# Substitutions in a minibinder against a bacterial TIR domain-containing protein

The target was a bacterial TIR domain-containing protein.

Target sequence: MKEIFEQGEFSEYRINNLQKSRGVINESFAFFEEKVPVFISHKHDDLDDLKGIIGFLEKNFNVIAYIDSRDLSMPKITSGETAEKIKDRIKKCKRFILLATDGAVESKWCNWELGFADAIKGKKAVLFPMKEKGSNYKGNEYMEIYSYITYFDGREEYDSGKKVEAGYYVMTKSKDKKSIIPLSSWLKE

Starting minibinder sequence: QSLLSAAGRARLAGIMSAEDLKLYEEMARLQMQGNRDEFMRRYDALSPEEQRQFEEYYTVLMEEFQ

Structure prediction before any mutation:
């Protein structure tokens, strides 16, 4: 099991730019063709890894990612962005993901967005944990509170002895209990 | 090893063949692994009725993860 991803791990999926507006949301209901609108909270310094996980999620999991418009490659942050507009975008997306680097978990703004998303989305808000290679991760307490994306390589088993299929999962910890669902299923329920 | 529980497999056995269940299970594994390209190739090759059957399979699978 890879509980925490590493920065740069998704570089082969990195999209080239964010200049297309990812602050505007459209929704539709086509079962397996329908893109899942996901708000991705991130720290500004994490733009390379953000581009990586956007590319990964859009290619492999049929996501359409929406982000804070302040990071759409503008020369400066516009004065028009408000907490109310951010709340509206989070509300309209079906899922919320925090790109949970050390910097993001220490960010007051990312924590505000996560707290809001947790309150209104519950189980539909998760972390994408990511650490610098060779470092200690600073977000471990968050992974005890919030659900998070992880990867199983097919070498793990449920308590029953049934094999955990290789793939990406959403993990939820609750005291001495762990539960997982496939990321593909979490995006659809 | 089967993705569905014995109960899930029994529920669907009256609706779709064992051969179809095996195909849909392989497709669900592709989704879990993030292999969307191969998943869509197989899904698009299904008839409309088979696509509805896979939807039903997938719904049962998702319920078992609840």

All structures and changes in binding described here were predicted by computer, not measured.

## Helices 2 and 3 and the N-terminal loop

The first mutant, Y43F in binder helix 3, ranked about level with the parent sequence and was not kept. Both rings packed against target F32, suggesting that the tyrosine hydroxyl added little there.

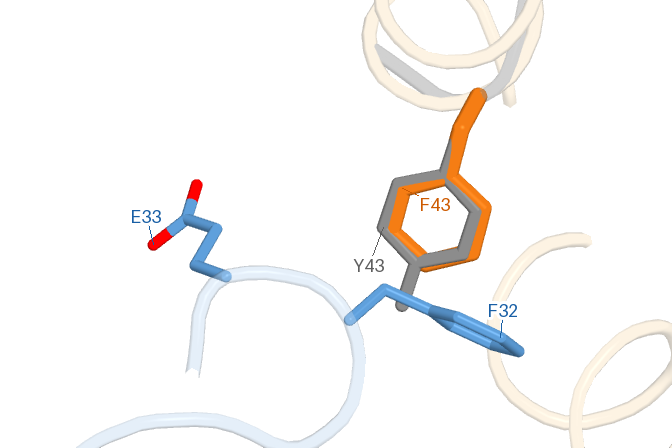
Y43F beside target F32 and E33, with the old side chain gray, the new one orange and target residues blue. The close-ups each come from a single predicted structure, whose polar contacts are dashed; a bond that most other predictions lack is treated as absent in the text.

Q33F, in helix 2, was predicted to diminish binding sharply. The glutamine had only grazed target A166, G167 and Y168, and the mutant had no reliable pose. A rigid ring may fit poorly against this stretch.

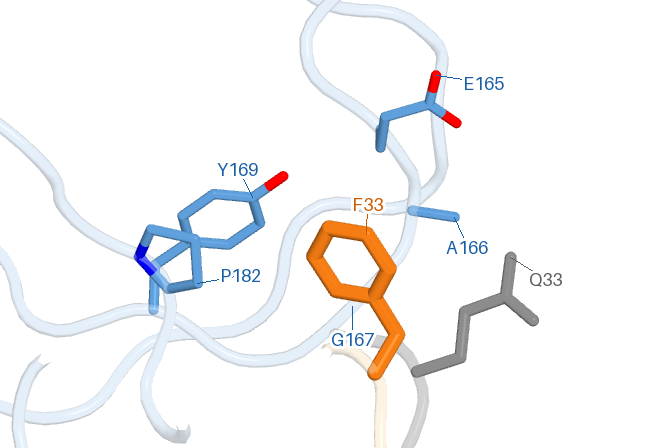
Q33F with target E165, A166, G167, Y169 and P182.

R29L with R36D ranked far lower and could not be placed confidently. Binder R29, in helix 2, had formed a salt bridge with target E165, which leucine cannot do. Binder R36, in helix 3, had donated a hydrogen bond to the backbone of target F32 and packed against N60 and N62. Either substitution could have been responsible.

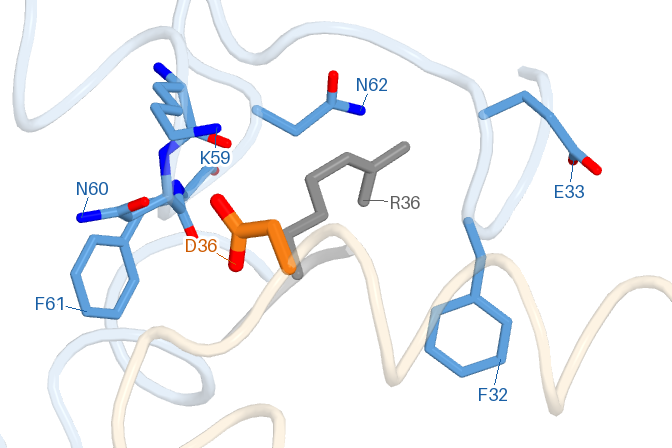
R36D overlaid on the parent pose, with target F32, E33 and K59 to N62.

The S2L, R36Y mutant came out far behind in the prediction, with an uncertain pose. Binder S2, in the N-terminal loop, had hydrogen-bonded to target K162 through its backbone, which leucine could in principle still do. Tyrosine replaced a flexible, charged arginine with a bulky ring, but its effect was not isolated.

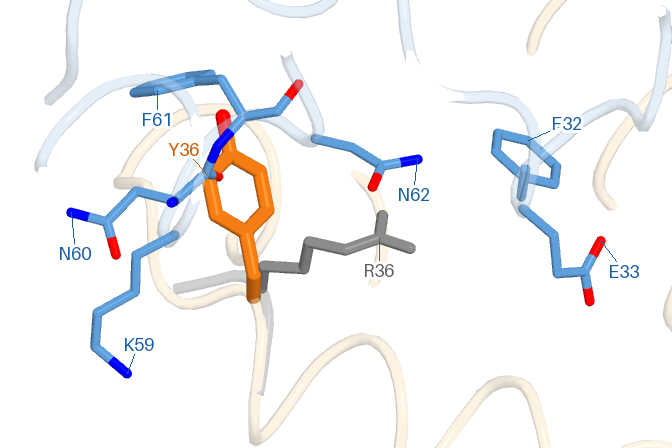
R36Y overlaid on the parent pose, with target F32, E33 and K59 to N62.

Combining L3Q and F39I was predicted to diminish binding greatly, leaving no dependable pose. Binder L3 had packed against target E165 and made a backbone hydrogen bond to K162, while F39, in helix 3, had rested on target F32. A polar group at one site and a lost ring at the other may both have impaired packing.

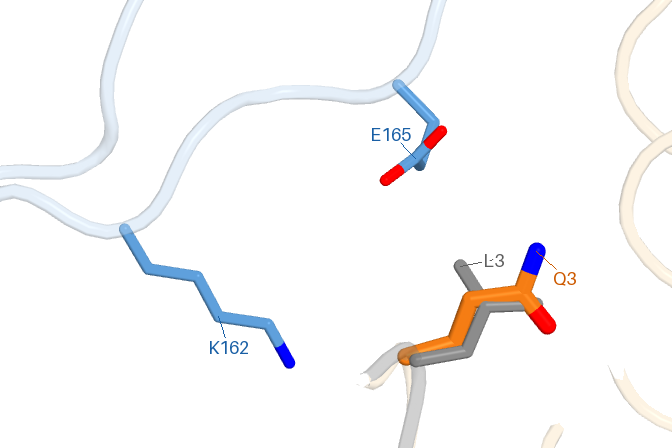
L3Q overlaid on the parent pose, with target K162 and E165.

L3H with L4P also ranked far lower, with no trustworthy placement. Histidine made position 3 more polar beside target E165. Binder L4 had only brushed target K162, but proline restricts the backbone and lacks an amide hydrogen, so it may have distorted the loop.

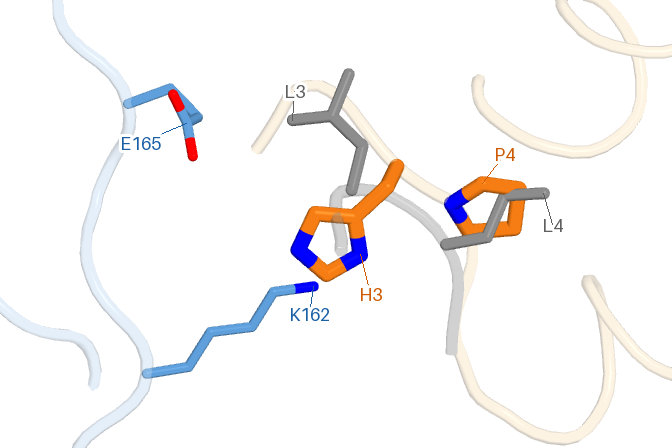
L3H and L4P overlaid on the parent pose, with target K162 and E165.

Q33R was predicted to boost binding, and this mutant became the parent sequence. Where glutamine had skimmed target A166 to Y168, arginine formed a salt bridge with target E165. Its reach and positive charge plausibly suited this acidic site better than either glutamine or phenylalanine.

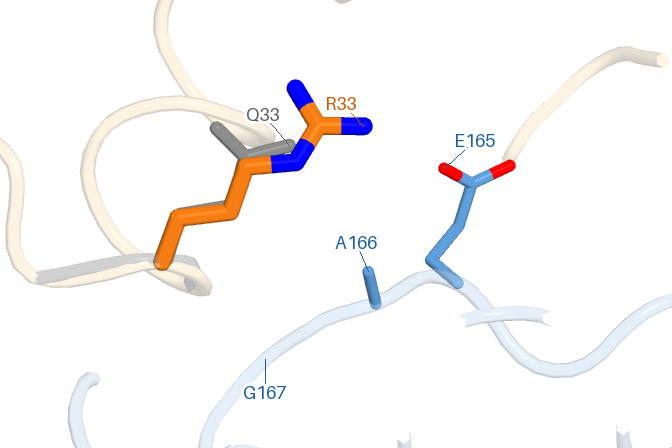
Q33R with target E165, A166 and G167.

The mutant carrying L3I, Q31N and Y43F came out ahead in the prediction, and all three substitutions were carried forward. Binder I3 kept the leucine's contacts with target K162 and E165. Position 31, in helix 2, still made only glancing contact, with target F32, F61 and S184 instead of F61, S184 and K188. Binder F43 packed against target F32, whereas Y43 had no stable contact in this parent.

Y43F alone had been neutral earlier, so no substitution could be credited individually. The gain came even though binder R33 lost its salt bridge and M62 lost its packing against target E189.

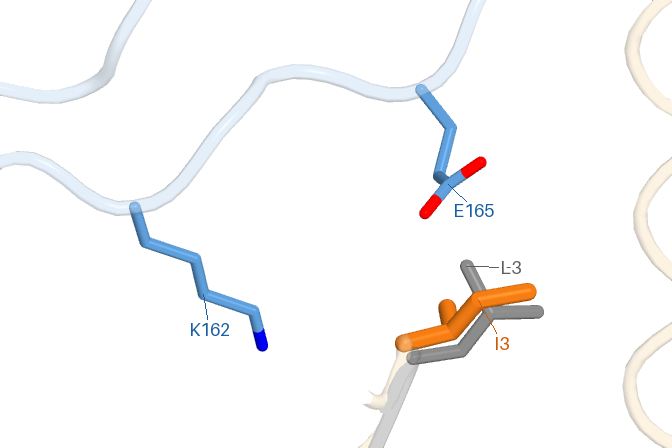
L3I with target K162 and E165.

## The faces of helices 2 and 4

Together, M32V, R33K and M62E ranked far below the new parent sequence and gave no reliable pose. Binder M32 had packed against target E165 and P182, with a backbone-to-backbone hydrogen bond to Y168. Valine is shorter and less suited to a helix. Lysine kept the charge at position 33, which now touched the target only lightly, while glutamate put a charge in helix 4 where M62 had packed against target S185.

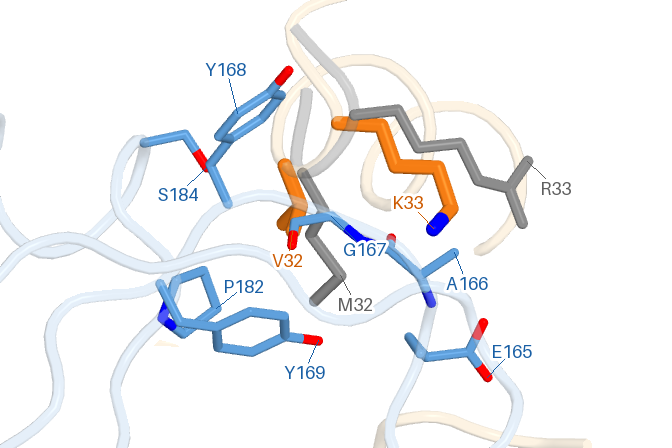
M32V and R33K overlaid on the parent pose, with target E165 to Y169, P182 and S184.

A steep drop in binding was predicted for M32G with R33Q, whose placement was uncertain. Glycine removed the side chain lying against target E165 and P182 and may have loosened helix 2. Glutamine had been tolerated at position 33 in the starting design, which suggested that losing the methionine was the greater problem.

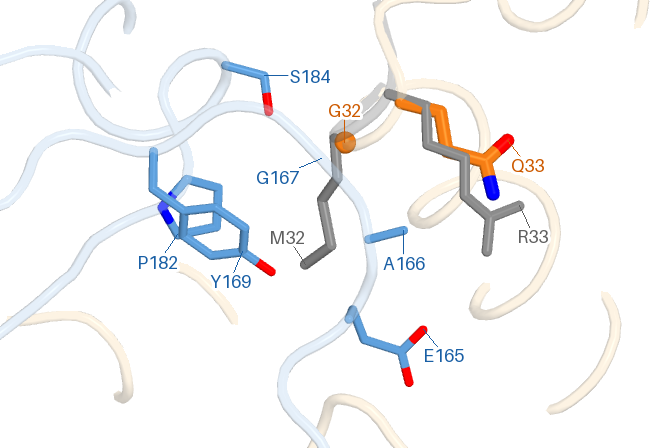
M32G and R33Q overlaid on the parent pose, with target E165, A166, G167, Y169, P182 and S184.

The L4N, M40L, Y58F mutant came out far behind in the prediction and lacked a confident pose. Binder L4 had only grazed target K162, and M40 target F32 and E33. Binder Y58, in helix 4, had packed against target F31 and F32 and hydrogen-bonded to S184 and S185. Phenylalanine kept the ring but lacked the hydroxyl, a plausible though unisolated cause.

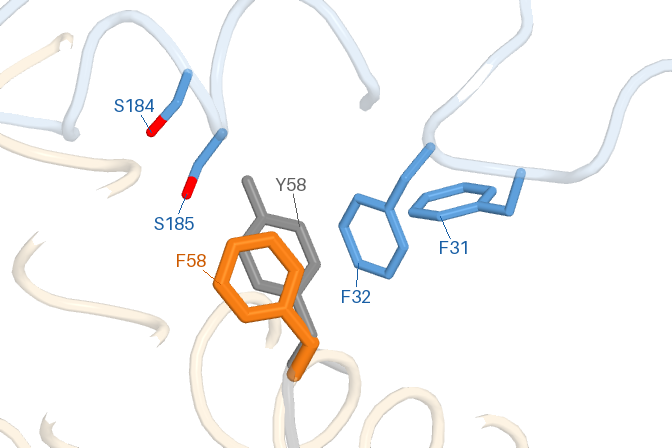
Y58F overlaid on the parent pose, with target F31, F32, S184 and S185.

I3L with E55D ranked far lower. Leucine retained the contacts with target K162 and E165, and binder R33 even regained its salt bridge. In helix 4, however, E55 had packed against target F32, whereas the shorter aspartate scarcely reached F31 and F32. Since earlier parents had tolerated L3, the shortening was the likelier cause.

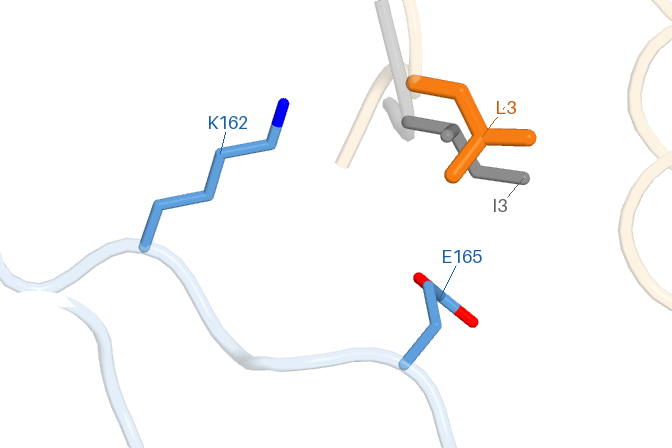
I3L with target K162 and E165.

## Around target F31 and F32

R36E, Y58Q and F65V together were predicted to diminish binding severely, and no dependable pose emerged. Glutamate reversed the charge at position 36 and could not donate arginine's hydrogen bond to the target F32 backbone. Glutamine removed the ring lying against target F31 and F32, and valine shrank the helix 4 side chain that had covered target I181 and P182.

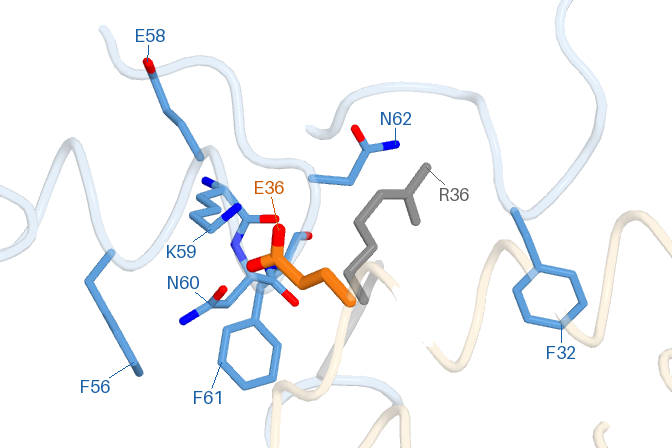
R36E overlaid on the parent pose, with target F32, F56 and E58 to N62.

The R36M, M40W, F54L mutant ranked far lower, again without a credible placement. All three positions had bordered target F32. Methionine gave up the arginine's hydrogen bond, tryptophan added bulk where M40 had barely reached, and leucine removed a packing ring from helix 4. Their effects could not be separated.

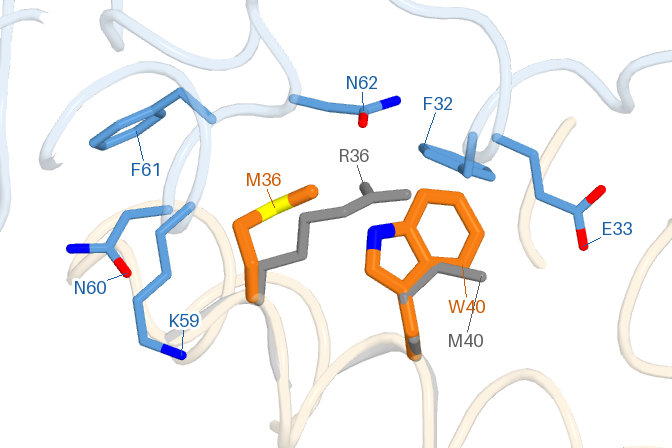
R36M and M40W overlaid on the parent pose, with target F32, E33 and K59 to N62.

N31L with R36L was predicted to boost binding, and the pair entered the parent sequence. Binder L31 packed against target F31, replacing the asparagine's glancing contacts. L36 gave up the hydrogen bond to target F32 but packed against that residue and stayed against N60 and N62. Binder F39 gained packing with target F31, and M40 with target F29 and F32. Binder F43 and F54 left target F32, and D44 no longer sat near the like-charged target E33.

Better nonpolar coverage of the target's rings may explain the gain, although neither leucine was tested alone. Arginine was evidently dispensable at position 36 here, so the earlier losses with other residues there may have owed much to their accompanying substitutions.

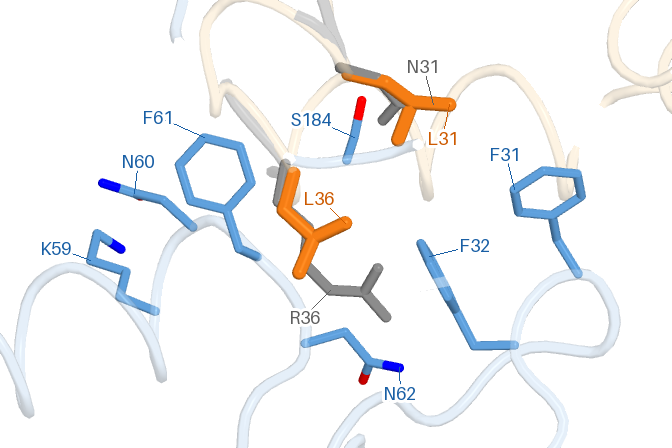
R36L and N31L with target F31, F32, K59 to N62 and S184.

L4Q, R33N and Y58R came out far behind this parent in the prediction, with an unresolved pose. Binder L4 now made a backbone hydrogen bond to target K162, which glutamine need not have broken. Asparagine could not keep the restored salt bridge from R33 to target E165. Arginine replaced a ring that had packed against target F31 and K188 and hydrogen-bonded to S185, and its charge may have been repelled by that lysine.

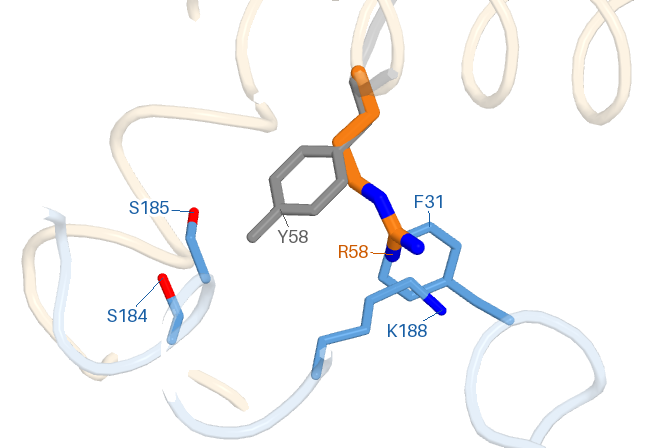
Y58R overlaid on the parent pose, with target F31, S184, S185 and K188.

F39N alone ranked far lower. The phenylalanine had packed against target F31 and F32, whereas the small, polar asparagine made no stable contact. Binder L31, L36 and M40 also lost packing against target F31, F32 and F29, respectively, although Y58 gained a hydrogen bond to target S184. The ring at position 39 thus appeared to support the whole nonpolar cluster.

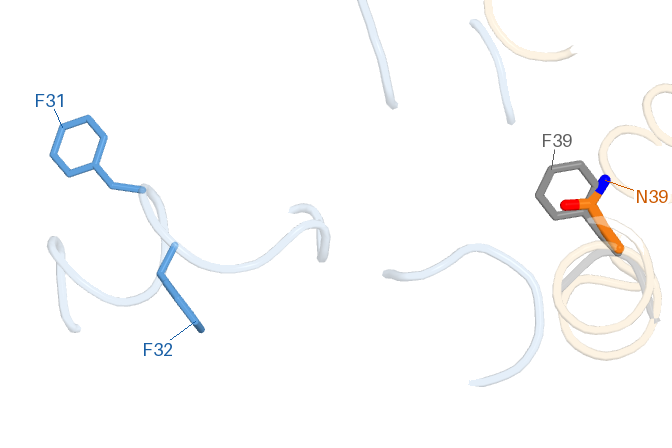
F39N with target F31 and F32.

## The complete interface

The best design was the parent sequence formed by N31L and R36L. It differed from the start by L3I, Q31L, Q33R, R36L and Y43F, ranked far higher, and had a confidently predicted interface.

Final sequence: QSILSAAGRARLAGIMSAEDLKLYEEMARLLMRGNLDEFMRRFDALSPEEQRQFEEYYTVLMEEFQ

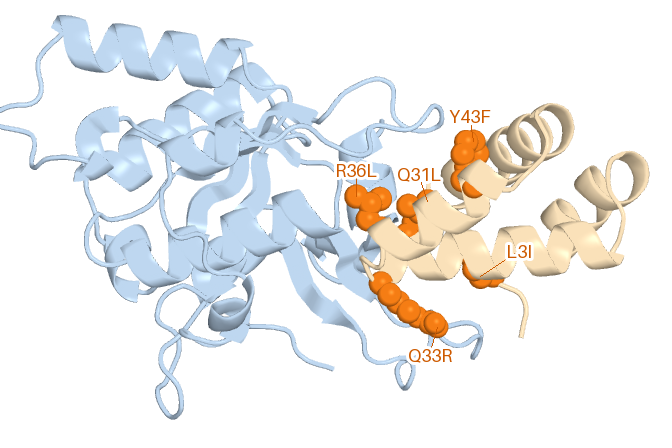
The final complex, with the target pale blue, the binder pale orange and the side chains that differ from the start as orange spheres.

The predictions favored nonpolar coverage of the target's F29 to F32 loop, supplied by binder L31, L36, F39, M40, F43 and F54, with E55 long enough to reach it. The evidence was most direct for a large nonpolar side chain at position 39. Near target E165, they favored arginines at binder positions 29 and 33, methionine at 32, and an aliphatic residue at 3 in a loop whose backbone bonded to target K162.

Tyrosine at binder position 58 offered both a ring for target F31 and a hydroxyl for S185, while F65 covered target I181 and P182. Binder D37 paired with target K59 but was never varied.

The clearest choices to avoid were a small polar residue at binder position 39 and a bulky ring at 33. Shortening positions 32 or 55, replacing Y58 and putting proline in the N-terminal loop were also disfavored in the predictions, though only alongside other substitutions.